Mutating a minibinder against a bacterial YCII-related protein

The target was a bacterial YCII-related domain-containing protein, and the sequence used may represent only one domain of it.

Target sequence: MQYMLLVYWNEGEHKSATKEQKAETFAAYAAYTEALKKAGAFVAGSGLQDSSLATVVRASDDKPTVLNGPYIESKEQLGGYYIIETADLDSAIAWAARCPGAQRDTVEVRPLMVY

The site was a helical surface made up of target residues K19, E20, K22, A23, F26, A27, A30, A31, E34, A35 and K38. Alanines and one phenylalanine filled its middle, with charged side chains at either end.

The binder was a 76-residue minibinder that began with this sequence: GTSIIFVKEDDIFAAVVIDGDDVNPAAFADDEALNRFAEENGLTDEQREMIREGADGTISDEDRQELAEILNRILQ

Predicted starting complex, target first:
Amino acid sequence: MQYMLLVYWNEGEHKSATKEQKAETFAAYAAYTEALKKAGAFVAGSGLQDSSLATVVRASDDKPTVLNGPYIESKEQLGGYYIIETADLDSAIAWAARCPGAQRDTVEVRPLMVY
Amino acid sequence: GTSIIFVKEDDIFAAVVIDGDDVNPAAFADDEALNRFAEENGLTDEQREMIREGADGTISDEDRQELAEILNRILQ
Repeated sequence: MQYMLLVYWNEGEHKSATKEQKAETFAAYAAYTEALKKAGAFVAGSGLQDSSLATVVRASDDKPTVLNGPYIESKEQLGGYYIIETADLDSAIAWAARCPGAQRDTVEVRPLMVY
Repeated sequence: GTSIIFVKEDDIFAAVVIDGDDVNPAAFADDEALNRFAEENGLTDEQREMIREGADGTISDEDRQELAEILNRILQ
């Protein structure tokens, strides 16, 4: 069964991190990704660029509206994601708890639709 | 067997050593971090250069396997 792991963080705190802290975080995520692949649980994943680069689009009338910046004003913004394949929700939560983001940031686990 | 992958973003480089179920990373924010790592772990100049070659994607298969074994011993 597939689950999305959504990693949220405070972008201001991440920008203020030292080069050493950024390297350690990058390496931790690289190792986590390889652990997922080794277990056969990895489907997809990526970091996202800063939310200031987001574009919001709505098409509720004859023309779409296009707005810069994130849709949701929040201290914590979506910073990255994974899609994982696991047996059940308990297994997905176990993987989420191992994510580097679960220790200092927030990880949301969401099951994907089955069609 | 022991294997290694290299992951790079901007100036940051990570080497990820895989040995069975064990996955161990080393991260280098810049050349100074690499030089410090090499000094702390007693790496030769040739071994430090292998890490740079891994980061650049120019490492030979023979050197890649040797580096994987070296880093596996260090990072356990």

All structures and binding effects described here were predicted by computation, and none was measured. Each variant was made from the best design so far, the baseline, and compared with it. The starting design, which the model could not place on the target with confidence, was the first baseline.

1. A14Q, in the binder's second strand, ranked worse. It replaced a methyl group with a longer, polar side chain. Neither design had a reliable position on the target, so the loss could not be traced to a contact, and alanine stayed.

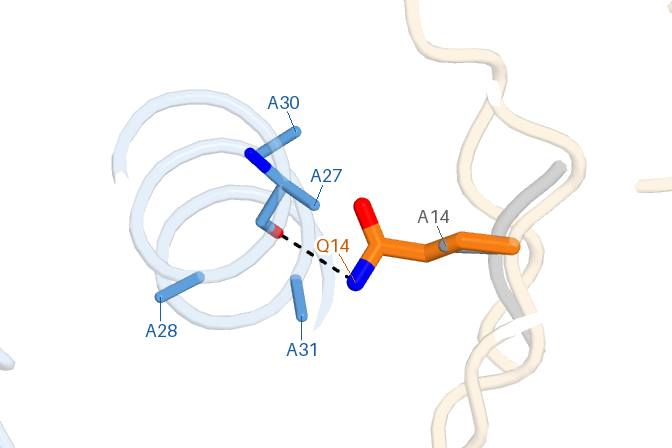
A14Q near target A27, A28, A30 and A31, with the old binder laid onto the new pose, the old side chain in gray, the new one in orange and target residues in blue. These views use one predicted model apiece and draw its polar contacts as dashes; the description keeps to bonds found in a majority of the models.

2. R36N, in the binder's first helix, left the ranking about where it was. Exchanging a long, positive side chain for a short, neutral amide did not resolve how the binder sat on the target, and the baseline was unchanged.

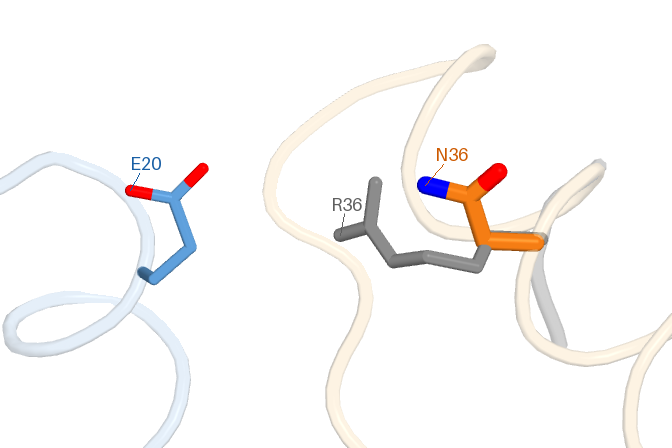
R36N, shown with target E20.

3. F28M, in the binder's third strand, was disfavored by the calculation. Methionine kept the position hydrophobic but gave up the flat, rigid ring. The placement was uncertain before and after, so no interface contact explained the result. Phenylalanine was retained.

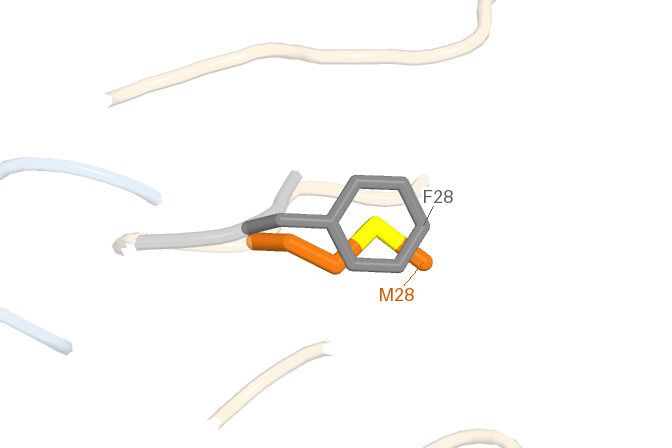
F28M, with no target residue close enough to be drawn.

4. R36H had essentially no predicted effect. With histidine in the first helix, the model still could not settle on a binding mode. Neither replacement for arginine had mattered, suggesting that this side chain was not what limited the starting design, which remained the baseline.

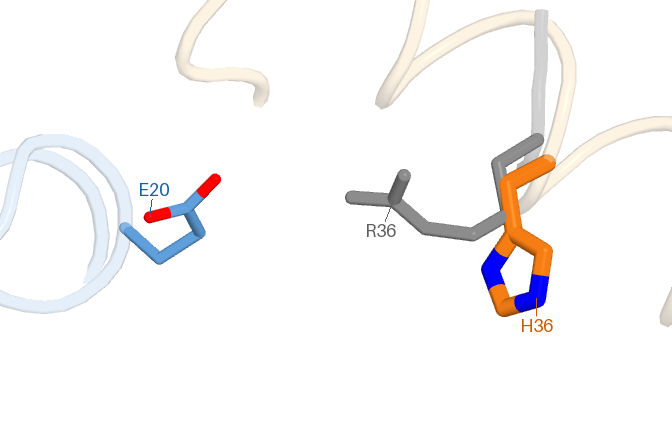
R36H, shown with target E20.

5. A27G, in the binder's third strand, was predicted to bind far more tightly. The binder now took up a defined position, with its G27 just grazing target A23 and A27. So faint a contact was unlikely to supply much binding by itself. More plausibly, removing the methyl group let the strand approach the helix, or allowed a backbone shape that suited it. In this arrangement, strand residues V7, I12 and A14 of the binder all lay against target F26, and binder D30 formed a salt bridge with target K19. This variant became the baseline.

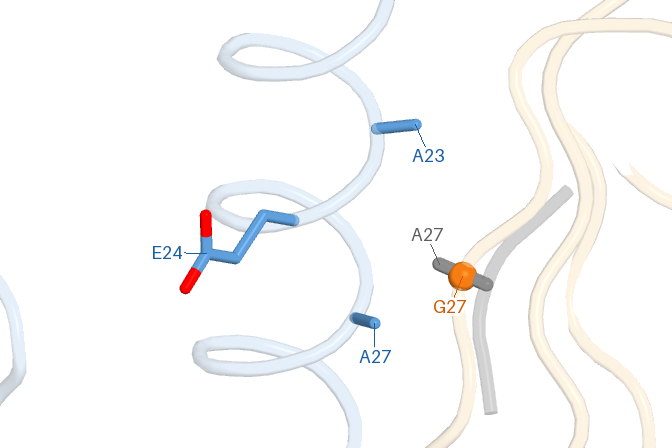
A27G beside target A23, E24 and A27.

6. K8H, F13E and D30E together ranked far worse, and the model lost its confident placement of the binder. In the baseline, binder K8 and F13, on the first and second strands, had only brushed target F26, while D30 reached target K19 from a loop. F13E put a charge in place of a ring that may have supported the binder's own fold, and D30E kept the negative charge but lengthened its reach. The three effects could not be separated, and none of the mutations was kept.

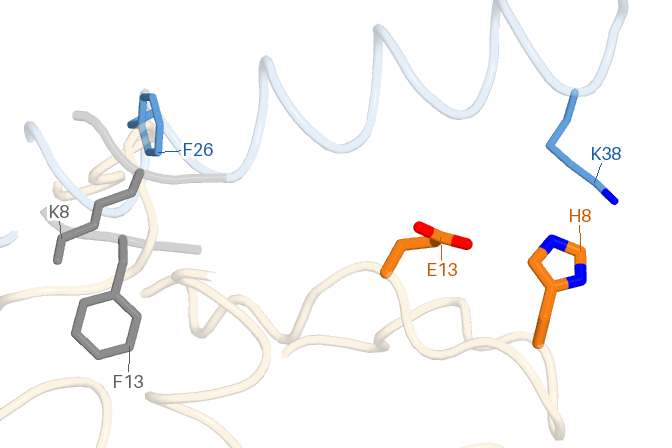
F13E and K8H with target F26 and K38, the variant laid onto the earlier design's pose.

7. The combination of V7A, I12M and I18L was favored by the calculation. In the binder's first strand, V7 had rested on target F26 and A30, and the smaller alanine kept only F26. In the second strand, M12 covered target K22, A23 and F26, as isoleucine had done. L18 made just a glancing contact with target E34, where I18 had lain against both E34 and K38. The gain therefore did not come from reaching more residues. Each mutation removed a side chain branched at the beta carbon, which may have eased the fit, but no single one could be credited. All three entered the baseline.

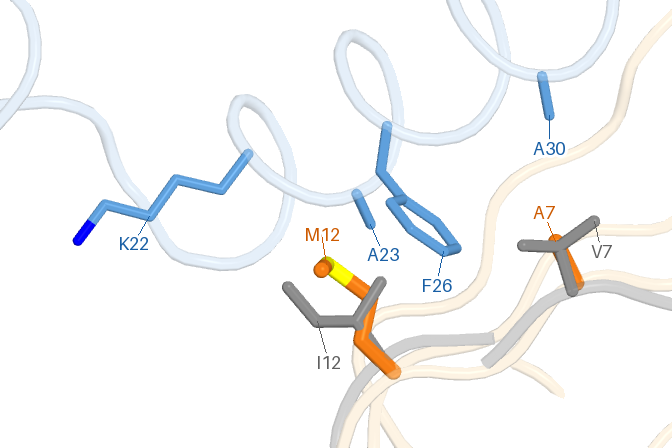
I12M and V7A against target K22, A23, F26 and A30.

8. With A14R, V23A and D30E, the binder was far less likely to bind, by the model, and no longer docked convincingly. Binder A14 had sat against target F26 and A27, a nonpolar spot that seemed ill suited to a long, charged arginine. Binder V23, in the third strand, had covered target A31 and A35, which an alanine would reach less easily. D30E again altered the salt-bridge partner of target K19. It had now appeared in two heavily penalized variants, but never alone, so its share was unknown. The baseline stood.

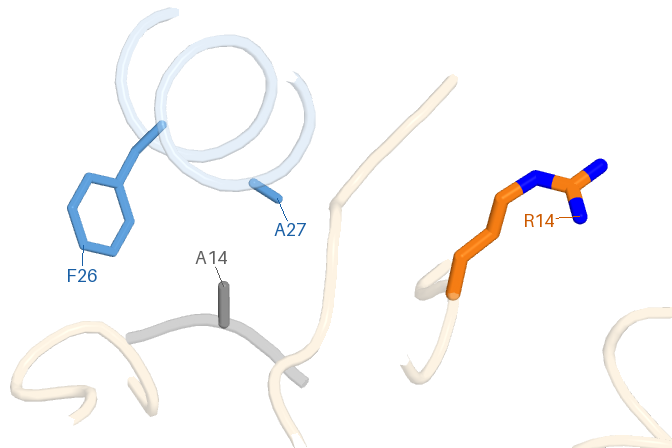
A14R with target F26 and A27, the variant laid onto the earlier design's pose.

9. For M12V, P25A and A29V, the predicted effect was strongly negative, and the binder's position became uncertain. Binder M12 had spanned target K22, A23 and F26, a stretch that valine may have been too short to cover. Binder P25 had laid its ring on target A27 and A31, and alanine offered less surface and less backbone restraint. In the loop, binder A29 had nestled against target K19, where valine added bulk. Any of these could have been responsible, and all were discarded.

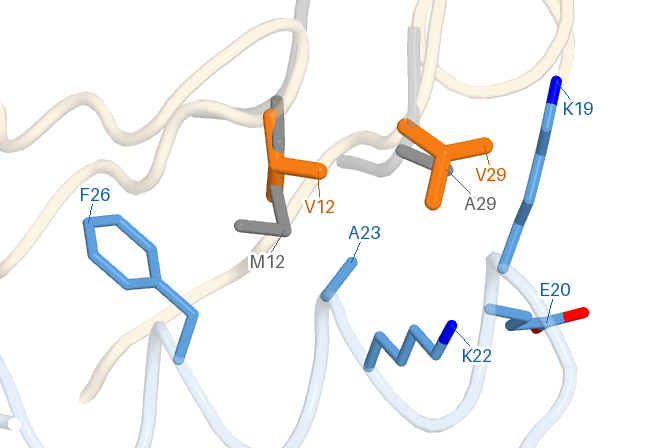
M12V and A29V with target K19, E20, K22, A23 and F26.

10. E66R, in the binder's third helix, was neither favored nor disfavored. Glutamate had no persistent contact with the target, and arginine made none either. The indifference to a full charge reversal was consistent with a position outside the interface. The baseline kept E66.

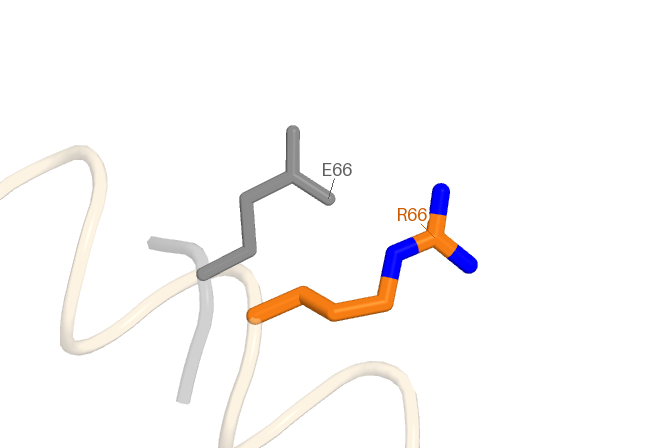
E66R, with no target residue near enough to be shown.

11. E9M, in the binder's first strand, ranked about the same as the baseline. Both side chains lay against target F26. Glutamate has two methylene groups ahead of its carboxylate, and these may already have provided the nonpolar surface that the ring could use. The mutation was not carried forward.

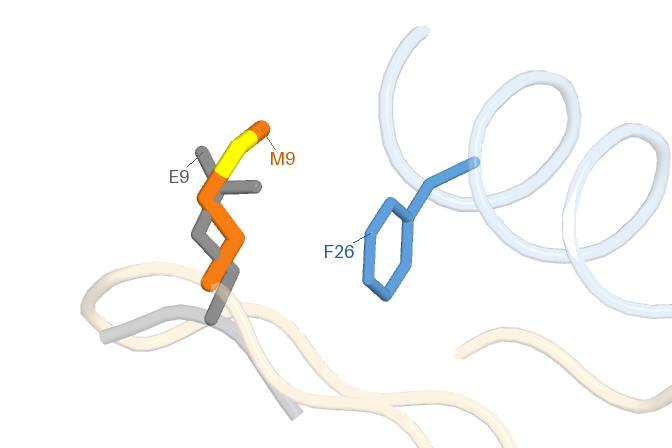
E9M next to target F26.

12. F28V was predicted to bind far more weakly. Phenylalanine and valine each made only a marginal contact with target A23, so the interface did not account for a loss of this size. Since F28M had also been disfavored, a reasonable inference was that the ring supported the binder itself, perhaps holding the third strand in shape. F28 stayed.

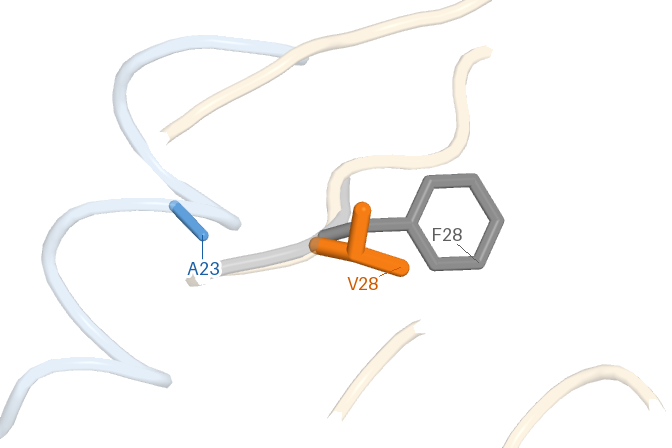
F28V near target A23.

13. A7R, P25V and G27M were, as a set, heavily disfavored, leaving no trustworthy model of the complex. All three fell on the binder's contact face. A7R placed a large cation where alanine had met target F26, and P25V removed the proline that had lain on target A27 and A31. G27M introduced a long side chain beside target A23 and A27, at a position where even alanine had done far worse than glycine. Crowding was a plausible cause, although it could not be assigned to one mutation. The baseline was retained.

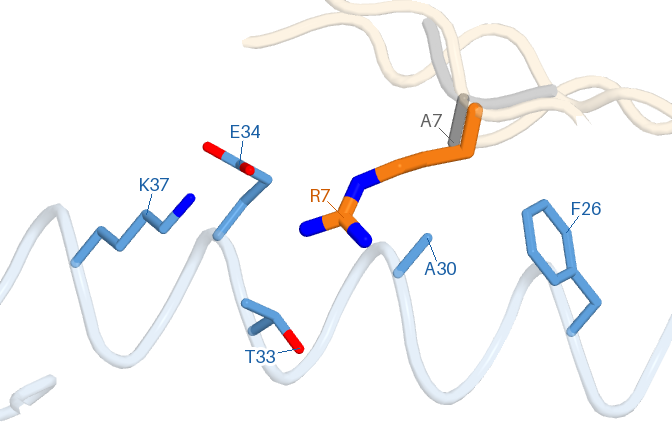
A7R with target F26, A30, T33, E34 and K37.

14. I5E, in the binder's first strand, ranked better. Isoleucine had rested against target E34, and glutamate kept that contact while bringing a negative charge close to the target's own. Such a pairing would ordinarily be repulsive, so the contacts did not explain the gain. A polar residue may simply have suited this charged end of the site better than a hydrophobic one. The variant became the baseline.

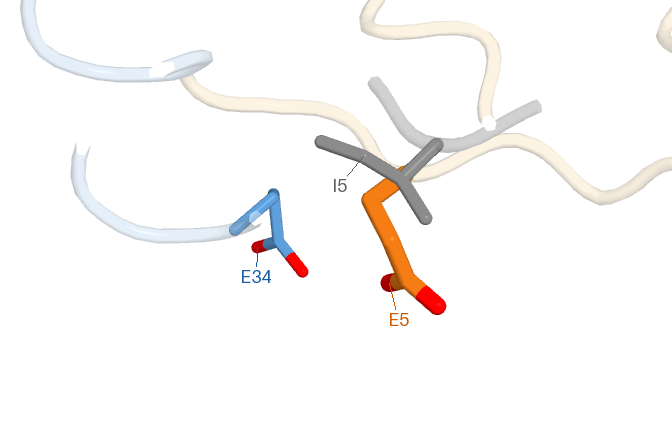
I5E beside target E34.

15. I70V, in the binder's third helix, made no appreciable difference to predicted binding. Neither side chain engaged the target in a sustained way. Elsewhere, binder V23 picked up a contact with target A35, but the ranking did not benefit, and I70 was kept.

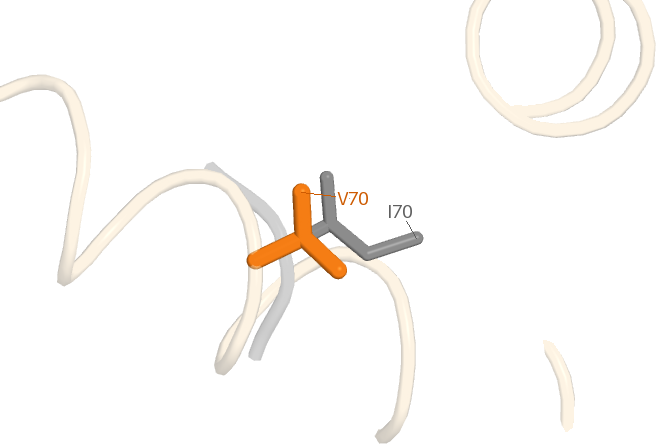
I70V, with no target residue within drawing range.

16. A14M, in the binder's second strand, ranked far worse. Methionine preserved alanine's contacts with target F26 and A27 and added target A30, but binder M12 lost its contact with F26. The larger side chain apparently gained reach at the expense of its neighbor's fit. Glutamine here had also been disfavored, as had the variant containing arginine, so size seemed a more likely problem than polarity. A14 was retained.

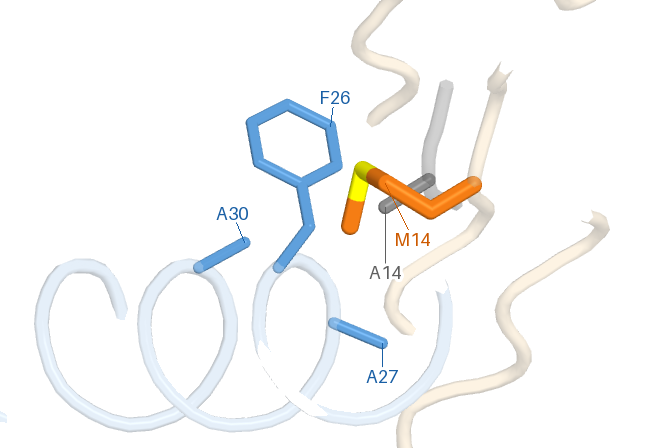
A14M against target F26, A27 and A30.

The best design overall was variant 14, carrying I5E, V7A, I12M, I18L and A27G. It ranked far better than the starting design, and its interface was predicted with confidence.

Final sequence: GTSIEFAKEDDMFAAVVLDGDDVNPAGFADDEALNRFAEENGLTDEQREMIREGADGTISDEDRQELAEILNRILQ

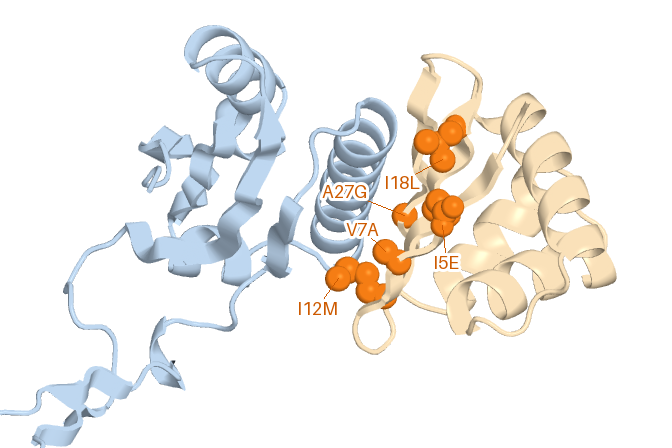
The whole final complex, with the target in pale blue, the binder in pale orange and the side chains that differ from the start as orange spheres.

The predictions favored a binder whose strands lay close against the target's alanine-rich helix. Target F26 was the center of the interface, surrounded by binder A7, E9, M12 and A14. Glycine at binder position 27 and alanine at 14 were the clearest preferences, both for small residues. Position 9 accepted glutamate or methionine, while the support for alanine at 7 and methionine at 12 came from combined mutations. Binder V16, V23 and P25 provided compact nonpolar cover for target A27, A30 and A31, although none was tested alone.

At the charged ends of the site, the modelled complex used polar interactions. Binder D30 paired with target K19, with binder A29 packed alongside, and the backbone of binder G20 hydrogen-bonded to target K38. Glutamate was preferred to isoleucine at binder position 5, despite the nearby target E34. Changes at positions 36, 66 and 70 of the binder's helices brought no predicted gain. The calculations argued against adding bulk at binder positions 14 and 27, against replacing the ring of binder F28, and against assuming that an extra contact meant a better fit.